The binder covers a mixed surface on Immunity protein 63 domain-containing protein from Actinoplanes. Greasy and aromatic side chains lie beside several arginines, with a few acidic residues and a strand edge around them. The starting binder was a 63-residue helical minibinder. All structures and outcomes here were computed; no binder was made or tested, and every binding effect is a prediction.

Target sequence: MKGIAGRRLLDRLIEALAGHLPAGVRSVDTRVGTGGGLQIWAVPSTAAPGEEYGFWDVSGGDGDVILSIGQRGVWLPWGFGSWVPMPRRTRVRGAAVAALEAIHEAVREVDERWPAPDAQVAARVEGDDVLVWFESRAAERVPPLVRLPLSVFD

Starting binder sequence: SEKEEKQKIIDKVIEKIKKNPELEDKHLQAIKKVLEKKAKKLSSEQFNIFAKKAARFFLGAIR

The predicted pose of the binder on its target:
């Protein structure tokens, strides 16, 4: 199922980042929509108990849905790995970038300075791992690099 | 026109991702077809966002 693999990647990254979220963000949640796309949103620390965030997909399948938080969308080009032939290392590196950028954008809907004003996502394939991280010239502290085994991308 | 603006965005993305040495012409043509399909399906605002993310997908580790 197309959204399940992408959700697994997002959940691994969210788990790795949980201790590094800004104080105004309680959690980053994900859901697979009815069209098989992914939804992602940051839950503010001020959110009422049981307050529902996230919403139904606005486009079909393969993780290319526009995810919205309130009145804004977070677009995930996840489906490129399924729609376009490409080398495996390009596919897994691109998926890692797209996943961390989705988390970046979701958290920035709550705290636009996280993790740094000039933060950019980078990724690299190293042996049987994919490394993905934030780079910043302005900040001394960004979340630590995340190492993911290639099996996450199967 | 809206169609012409979307085509310019597609051309710009393809020119950027050509810098990725892992991509052959067959990959670039397949990516272009996906962008063209999405340009027809999405609004201009949605397509601009999609195209920027597509570029980052292929160039995220390249400085």
């Amino acid at each position: 199922m197309k959204g399940i693999a992408g959700r697994r990647l997002l959940d691994r990254l969210i788990e790795a980042l949980a201790g590094h979220l800004p104080a105004g963000v309680r959690s980053v949640d994900t859901r697979v929509g009815t069209g098989g796309g992914l939804q992602i949103w940051a839950v503010p620390s001020t959110a009422a108990p049981g307050e529902e965030y996230g919403f139904w997909d606005v486009s079909g399948g393969d993780g290319d849905v526009i995810l919205s938080i309130g009145q804004r969308g977070v677009w995930l080009p996840w489906g490129f790995g399924s729609w376009v032939p490409m080398p495996r290392r390009t596919r897994v590196r691109g998926a890692a970038v797209a996943a961390l950028e989705a988390i970046h954008e979701a958290v920035r809907e709550v705290d636009e300075r996280w993790p740094a004003p000039d933060a950019q996502v980078a990724a690299r394939v190293e042996g049987d791992d994919v490394l993905v991280w934030f780079e910043s010239r302005a900040a001394e502290r960004v979340p630590p690099l995340v190492r993911l085994p290639l099996s996450v991308f199967d | 026109s809206e169609k012409e603006e979307k085509q310019k965005i597609i051309d710009k993305v393809i020119e950027k991702i050509k810098k990725n040495p892992e991509l052959e012409d067959k990959h670039l043509q397949a990516i272009k077809k996906v962008l063209e399909k999405k340009a027809k399906k999405l609004s201009s605002e949605q397509f601009n966002i999609f195209a920027k993310k597509a570029a980052r997908f292929f160039l995220g580790a390249i400085r």

In the starting model, binder Phe50, Phe57 and Phe58 packed against target Phe80, with Val34 alongside. Binder Glu22 paired with target Arg89 and Arg93, Lys53 with Glu105, and Arg56 with Glu101. Near the binder's C-terminus, Ala61 met target Ala123 and Arg63 paired with Glu135.

## Trial 1: p.Ala55Val

The mutation lay on binder helix 3, where Ala55 had no steady contact with the target. Predicted affinity increased, and the variant became the incumbent. Val55 made no steady contact either, though neighbouring Phe50 now also packed against target Pro77. Why this helped is not clear from the contacts.

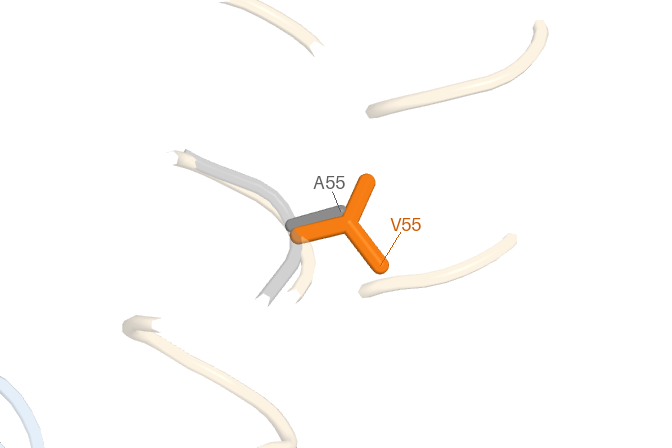
Close-up of p.Ala55Val, with the old side chain gray, the new one orange and target residues blue; no target residue is close enough to be drawn. Each close-up shows one of several predicted models, with close polar atoms joined by dashes; a bond that most other predictions lack is treated as absent in the text.

## Trial 2: p.Val34Asp + p.Phe57Leu

Val34, on helix 2, packed against target Phe80 and Trp83. Phe57, on helix 3, covered Pro77, Phe80, Met86, Arg91 and Gly94. The double mutant was expected to be a far weaker binder, so the incumbent stayed. The model could not place it reliably, leaving no new contacts to interpret. A charged aspartate is probably a poor substitute for valine beside two aromatic residues, but the pair was not separated.

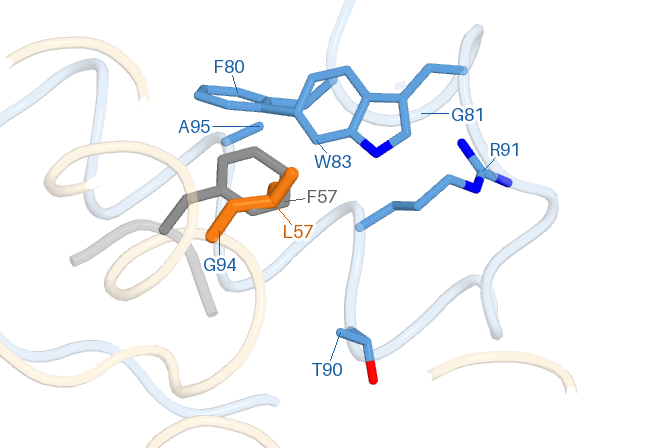
Close-up of p.Phe57Leu, with target Phe80, Trp83, Arg91 and Gly94 among the residues drawn.

## Trial 3: p.Lys33Glu

Lys33, on helix 2, had no steady contact with the target. Reversing its charge left predicted affinity about the same, and the incumbent was kept. Glu33 found no steady partner either, which probably explains the small effect.

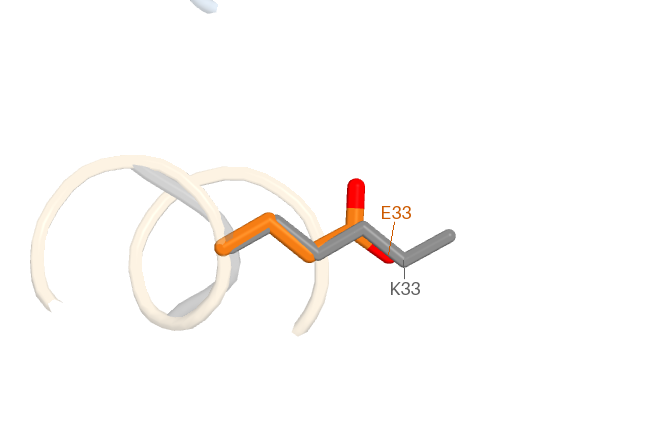
Close-up of p.Lys33Glu; no target residue is close enough to be drawn.

## Trial 4: p.Leu23Arg + p.Ile49Ser + p.Phe58Ile + p.Ile62Trp

Leu23 and Ile49 made only slight contact, with target Thr90 and Trp75 respectively. Phe58 packed against Phe80, Met86 and Thr90, and Ile62 against Arg93. The combination was predicted to bind much more weakly and was dropped. No dependable pose emerged. Loss of the Phe58 ring may have contributed, but four simultaneous mutations prevent any firm assignment.

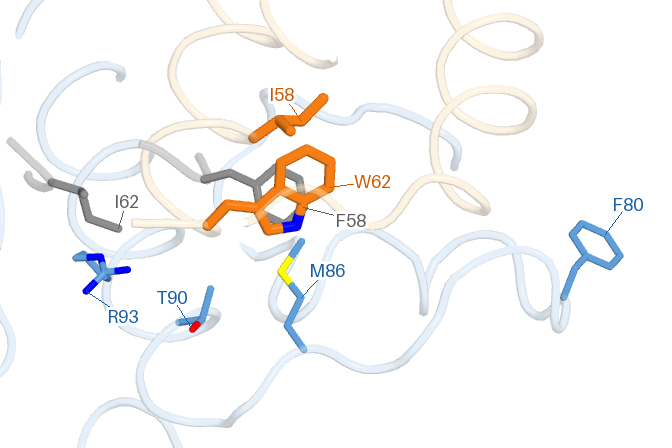
Close-up of p.Phe58Ile and p.Ile62Trp, with target Phe80, Met86, Thr90 and Arg93 drawn.

## Trial 5: p.Glu15Ser + p.Lys38Gln + p.Phe50Leu + p.Ile62Pro

Glu15 had no steady contact. Lys38 paired with target Asp64 and packed against Trp83; Phe50 lay against Pro77, Phe80 and Trp83; Ile62 touched Arg93. Together the four mutations gave a design predicted to bind more tightly, and it became the incumbent. Leu50 kept only the Phe80 contact, Gln38 had no steady one, and Pro62 packed against Gln120. Asn20 gained a hydrogen bond to Thr90, while Glu22 lost its salt bridge with Arg93. The contact list, with losses as well as gains, does not show which mutation helped.

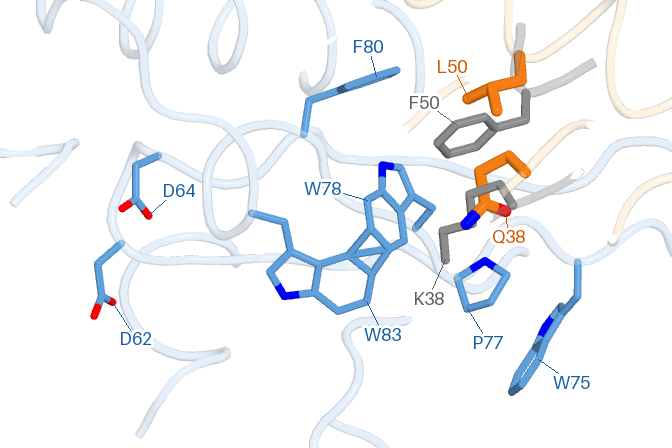
Close-up of p.Phe50Leu and p.Lys38Gln, with target Asp64, Pro77, Phe80 and Trp83 among the residues drawn.

## Trial 6: p.Ala61Gly + p.Arg63Gln

Both residues sat in the C-terminal loop. Ala61 lightly touched target Val121 and Ala122, and Arg63 formed a salt bridge with Glu135. Predicted affinity increased again, making this double mutant the incumbent. Gly61 still made light contact, now reaching Val97 too, whereas Gln63 had no steady partner. Binder Lys53 regained packing on Pro77. The salt bridge at position 63 was evidently dispensable in the model, although the source of the gain remains unclear.

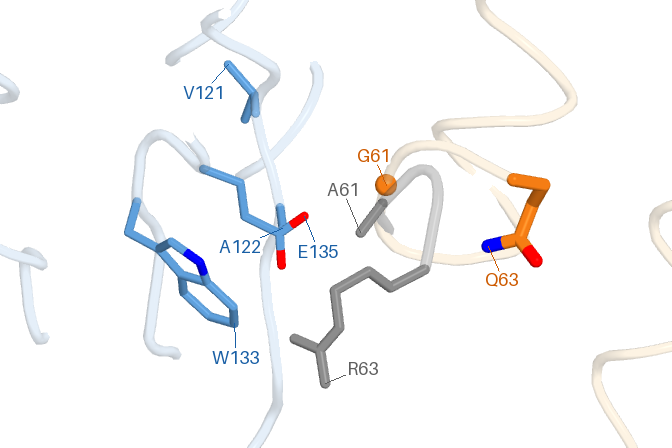
Close-up of p.Ala61Gly and p.Arg63Gln, with target Val121, Ala122, Trp133 and Glu135 drawn.

## Trial 7: p.Gln7Met + p.Lys40Glu

Gln7, on helix 1, and Lys40, on helix 2, had no steady contact with the target. Binding was predicted to be essentially unchanged, so the incumbent remained. Neither Met7 nor Glu40 gained a steady contact, consistent with positions outside the interface.

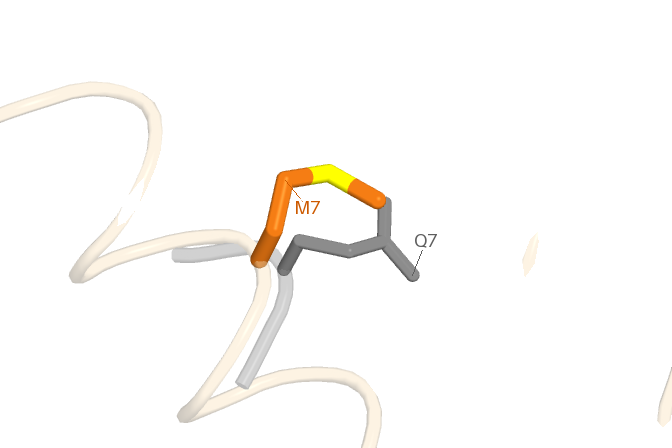
Close-up of p.Gln7Met; no target residue is close enough to be drawn.

## Trial 8: p.Glu22Gln + p.Ile31Glu + p.Leu50Met + p.Phe57Tyr

Glu22 packed against target Pro87 and Arg89, with a salt bridge to Arg89 and a hydrogen bond to Thr90. Ile31 grazed Val84, Leu50 packed against Phe80, and Phe57 covered Phe80, Met86 and Gly94. The variant was expected to be a far weaker binder and was not carried forward. Its pose shifted: Tyr57 moved to Pro77, Val97, Ala98 and Glu101, with a hydrogen bond to Glu101, while Met50 only grazed Trp75. Gln22 kept the Thr90 bond but, being neutral, could not keep the salt bridge. That loss may have mattered, alongside the other changes.

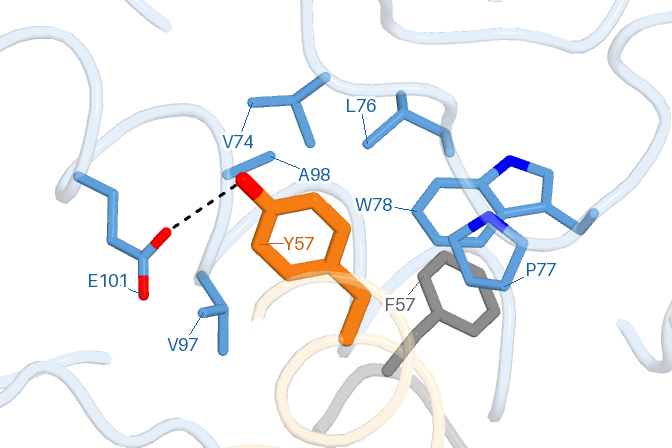
Close-up of p.Phe57Tyr, with target Pro77, Val97, Ala98 and Glu101 among the residues drawn.

## Trial 9: p.Lys26Ser + p.Lys32Arg

Neither helix 2 lysine had a steady contact with the target. The double mutant came out about level with the incumbent, which was retained. Ser26 and Arg32 also lacked steady contacts, and Leu35 gained packing on Phe80 without a clear predicted benefit.

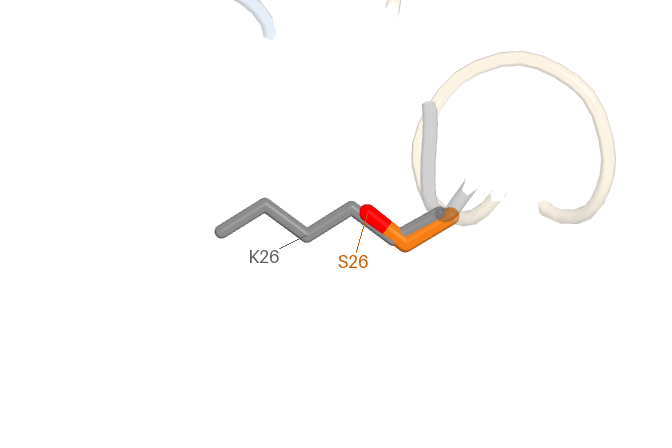
Close-up of p.Lys26Ser; no target residue is close enough to be drawn.

## Trial 10: p.Asp11Glu + p.Lys16Ala + p.Gly61Ala + p.Pro62Glu

Asp11 and Lys16, on helix 1, had no steady contacts. Gly61 lightly touched target Val97, Val121 and Ala122, and Pro62 packed against Gln120. Predicted affinity decreased sharply, and the incumbent stood. Ala61 packed against Ala122, but Glu62 had no steady contact, and the backbone hydrogen bond between binder Gly60 and target Ala123 disappeared. Disturbance of this loop is the likeliest reason, with positions 61 and 62 not separated.

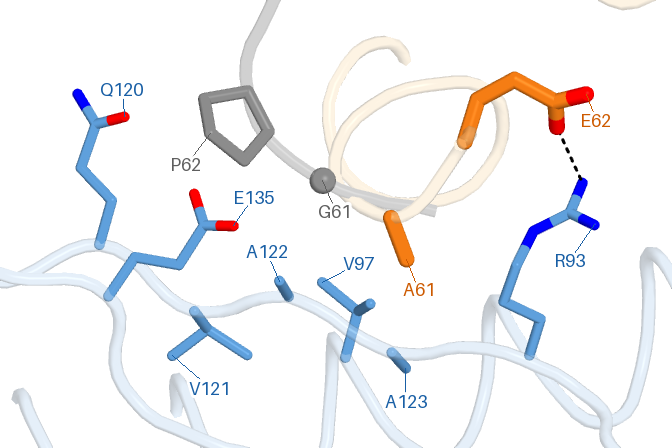
Close-up of p.Gly61Ala and p.Pro62Glu, with target Gln120, Val121, Ala122 and Ala123 among the residues drawn.

## Trial 11: p.Lys53His + p.Phe57Leu

Lys53 packed against target Pro77 and formed a salt bridge with Glu105; Phe57 covered Phe80, Met86 and Gly94. This pair was predicted to bind far more weakly than the incumbent and was discarded. It had no reliable modelled pose. Leucine is smaller than phenylalanine and lacks its ring, a plausible part of the loss, though the histidine may also have contributed.

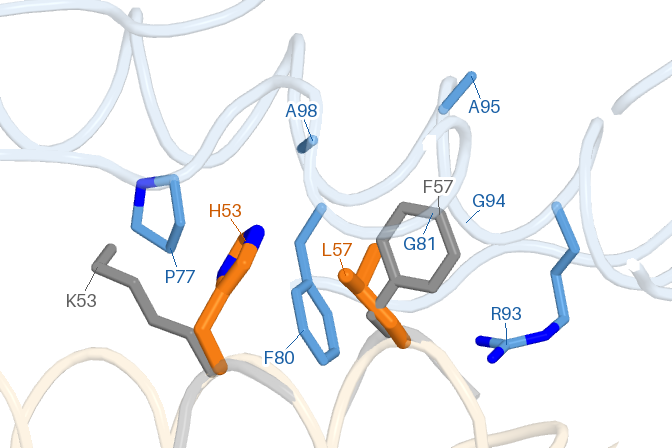
Close-up of p.Phe57Leu and p.Lys53His, with target Pro77, Phe80 and Gly94 among the residues drawn.

## Trial 12: p.Phe57His + p.Pro62Glu

Phe57 again began on target Phe80, Met86 and Gly94, and Pro62 on Gln120. A large drop in predicted affinity left the incumbent in place. His57 packed against Gly79, Phe80 and Gly94 and hydrogen-bonded to the backbone of Gly94, but Met86 was no longer covered. Glu62 had no steady contact. The more polar histidine probably suited this greasy site less well, although Glu62 shares the blame.

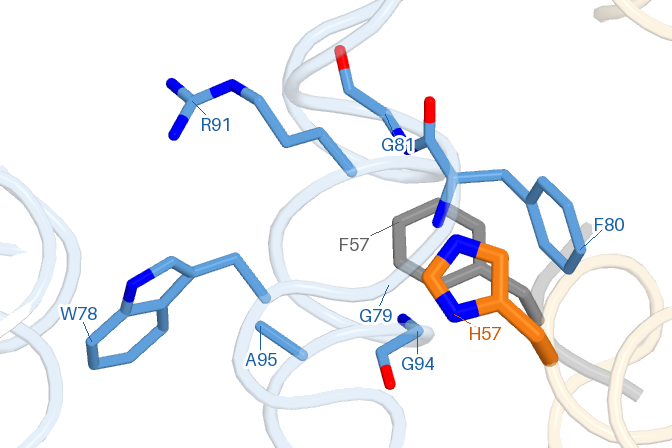
Close-up of p.Phe57His, with target Gly79, Phe80, Arg91 and Gly94 among the residues drawn.

## Trial 13: p.Glu22Arg + p.Pro62Val

Glu22 held target Arg89 through a salt bridge and Thr90 through a hydrogen bond, and also packed against Pro87. Pro62 lay on Gln120. The double mutant was expected to be a much weaker binder, and the incumbent was kept. The pose shifted, leaving Arg22 against Arg89 and Val62 against Glu135. Like charges at position 22 probably repelled each other.

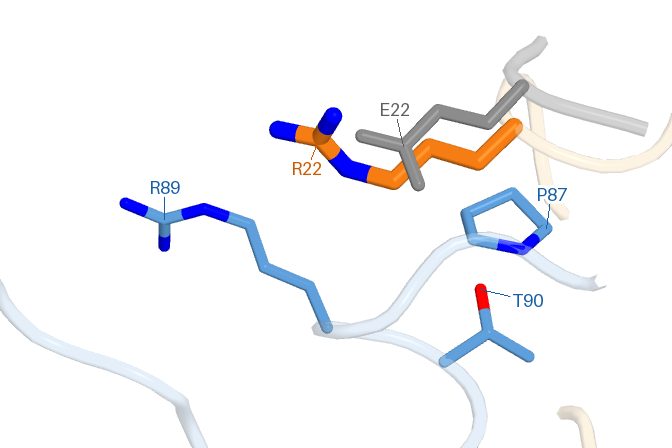
Close-up of p.Glu22Arg, with target Pro87, Arg89 and Thr90 drawn.

## Trial 14: p.Glu22Ser + p.Ile31Asp

The same Glu22 contacts were at stake, together with Ile31's slight touch on target Val84. Predicted affinity fell heavily, and the variant was rejected. With no trustworthy pose, new contacts cannot be described. Serine has no charge to pair with Arg89, a likely but unisolated cause.

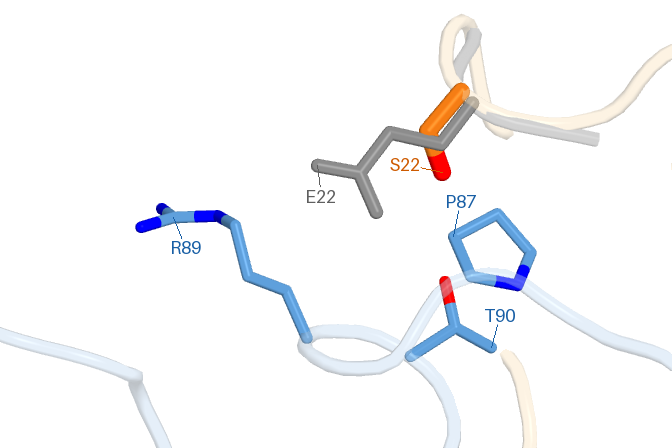
Close-up of p.Glu22Ser, the variant laid onto the earlier design's pose, with target Pro87, Arg89 and Thr90 drawn.

## Trial 15: p.Leu35Ile + p.Arg56Leu + p.Phe58Trp + p.Gly60Tyr

Leu35 slightly touched target Phe80, and Arg56 paired with Glu101. Phe58 packed against Phe80, Met86 and Thr90, with a backbone hydrogen bond to Arg93; Gly60 shared a backbone hydrogen bond with Ala123. The variant was predicted to bind far more weakly, so the incumbent held. The pose was unreliable. Leu56 cannot form the salt bridge with Glu101, which may explain part of the loss.

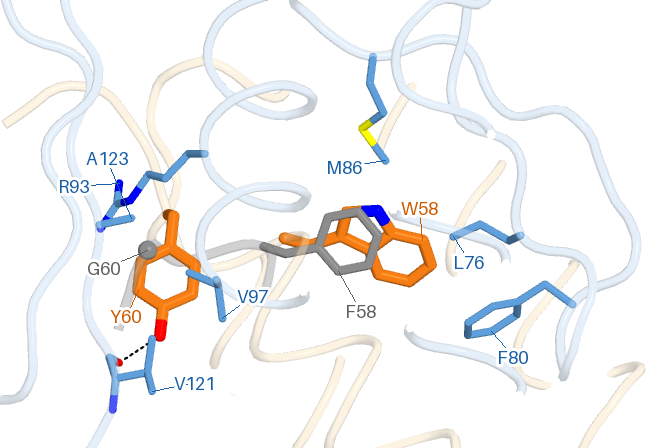
Close-up of p.Phe58Trp and p.Gly60Tyr, with target Phe80, Met86, Arg93 and Ala123 among the residues drawn.

## Trial 16: p.Ala54Val + p.Pro62Ile

Ala54 packed against target Phe80, and Pro62 against Gln120. The pair was expected to be a weaker binder, and the incumbent was retained. Val54 added contact with Trp75, while Ile62 only brushed Arg93. Glu22 gained a salt bridge with Arg93, but Phe57 lost its packing on Phe80. That lost packing may have outweighed the gains.

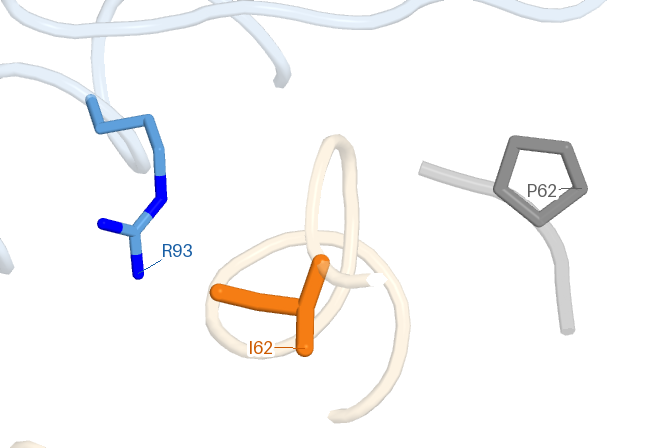
Close-up of p.Pro62Ile, the old binder laid onto the new pose, with target Arg93 drawn.

## Trial 17: p.Asn20Asp + p.Leu23Phe

Asn20 hydrogen-bonded to target Thr90, and Leu23 lightly touched Pro87 and Thr90. The double mutant was predicted to bind more weakly and did not replace the incumbent. Asp20 formed a salt bridge with Arg93 and Phe23 packed against Thr90, but Glu22 lost its hydrogen bond to Thr90 and Phe58 its packing there. The new charge pair apparently did not compensate.

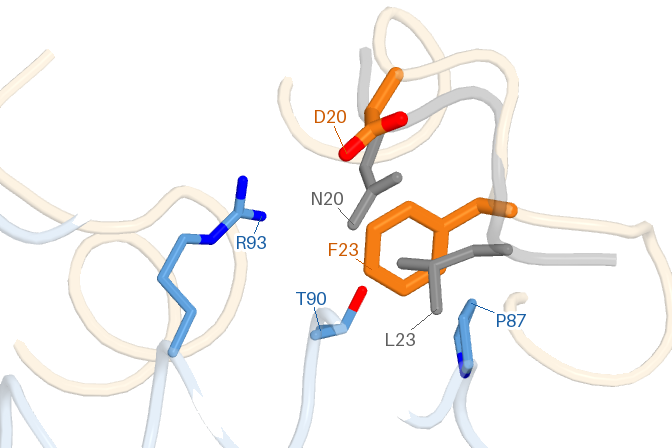
Close-up of p.Asn20Asp and p.Leu23Phe, with target Pro87, Thr90 and Arg93 drawn.

## The final design

The incumbent from trial 6 remained the best design. It carried seven mutations: p.Glu15Ser, p.Lys38Gln, p.Phe50Leu, p.Ala55Val, p.Ala61Gly, p.Ile62Pro and p.Arg63Gln. It was predicted to bind far more tightly than the starting design, with a confidently modelled interface.

Final binder sequence: SEKEEKQKIIDKVISKIKKNPELEDKHLQAIKKVLEKQAKKLSSEQFNILAKKAVRFFLGGPQ

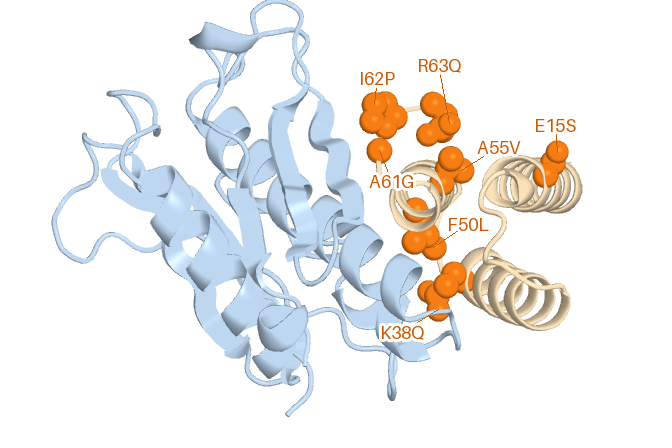
The whole final complex, with the target pale blue, the binder pale orange and the side chains that differ from the start shown as orange spheres.

## What this target wants from a binder

The predictions favor a greasy, aromatic centre against target Phe80 and Met86. Phenylalanine at binder position 57 is the best supported choice: leucine, tyrosine and histidine all accompanied large predicted losses, though never alone. Phe58 deserves similar care, since isoleucine and tryptophan appeared only in much weaker combinations. Position 50 is different, because leucine was accepted there within an improved group.

At position 22, the predictions favor a negatively charged glutamate facing target Arg89. Glutamine, arginine and serine each appeared in far weaker designs, and arginine carries the least suitable charge. Lys53 facing Glu105 and Arg56 facing Glu101 are also sensible to keep, on thinner evidence.

In the C-terminal loop, proline at position 62 and glycine at position 61 belong to the best design. Glutamate, valine and isoleucine at 62 all came with predicted losses, but always beside other mutations. Not every salt bridge was needed: those of Lys38 and Arg63 disappeared in combinations that improved. Mutations at positions 7, 26, 32, 33 and 40, away from steady contact, changed little.

The main things to avoid, then, are trimming or adding polarity at Phe57, removing or reversing the charge at Glu22, and assuming that a new contact repays the loss of an established one.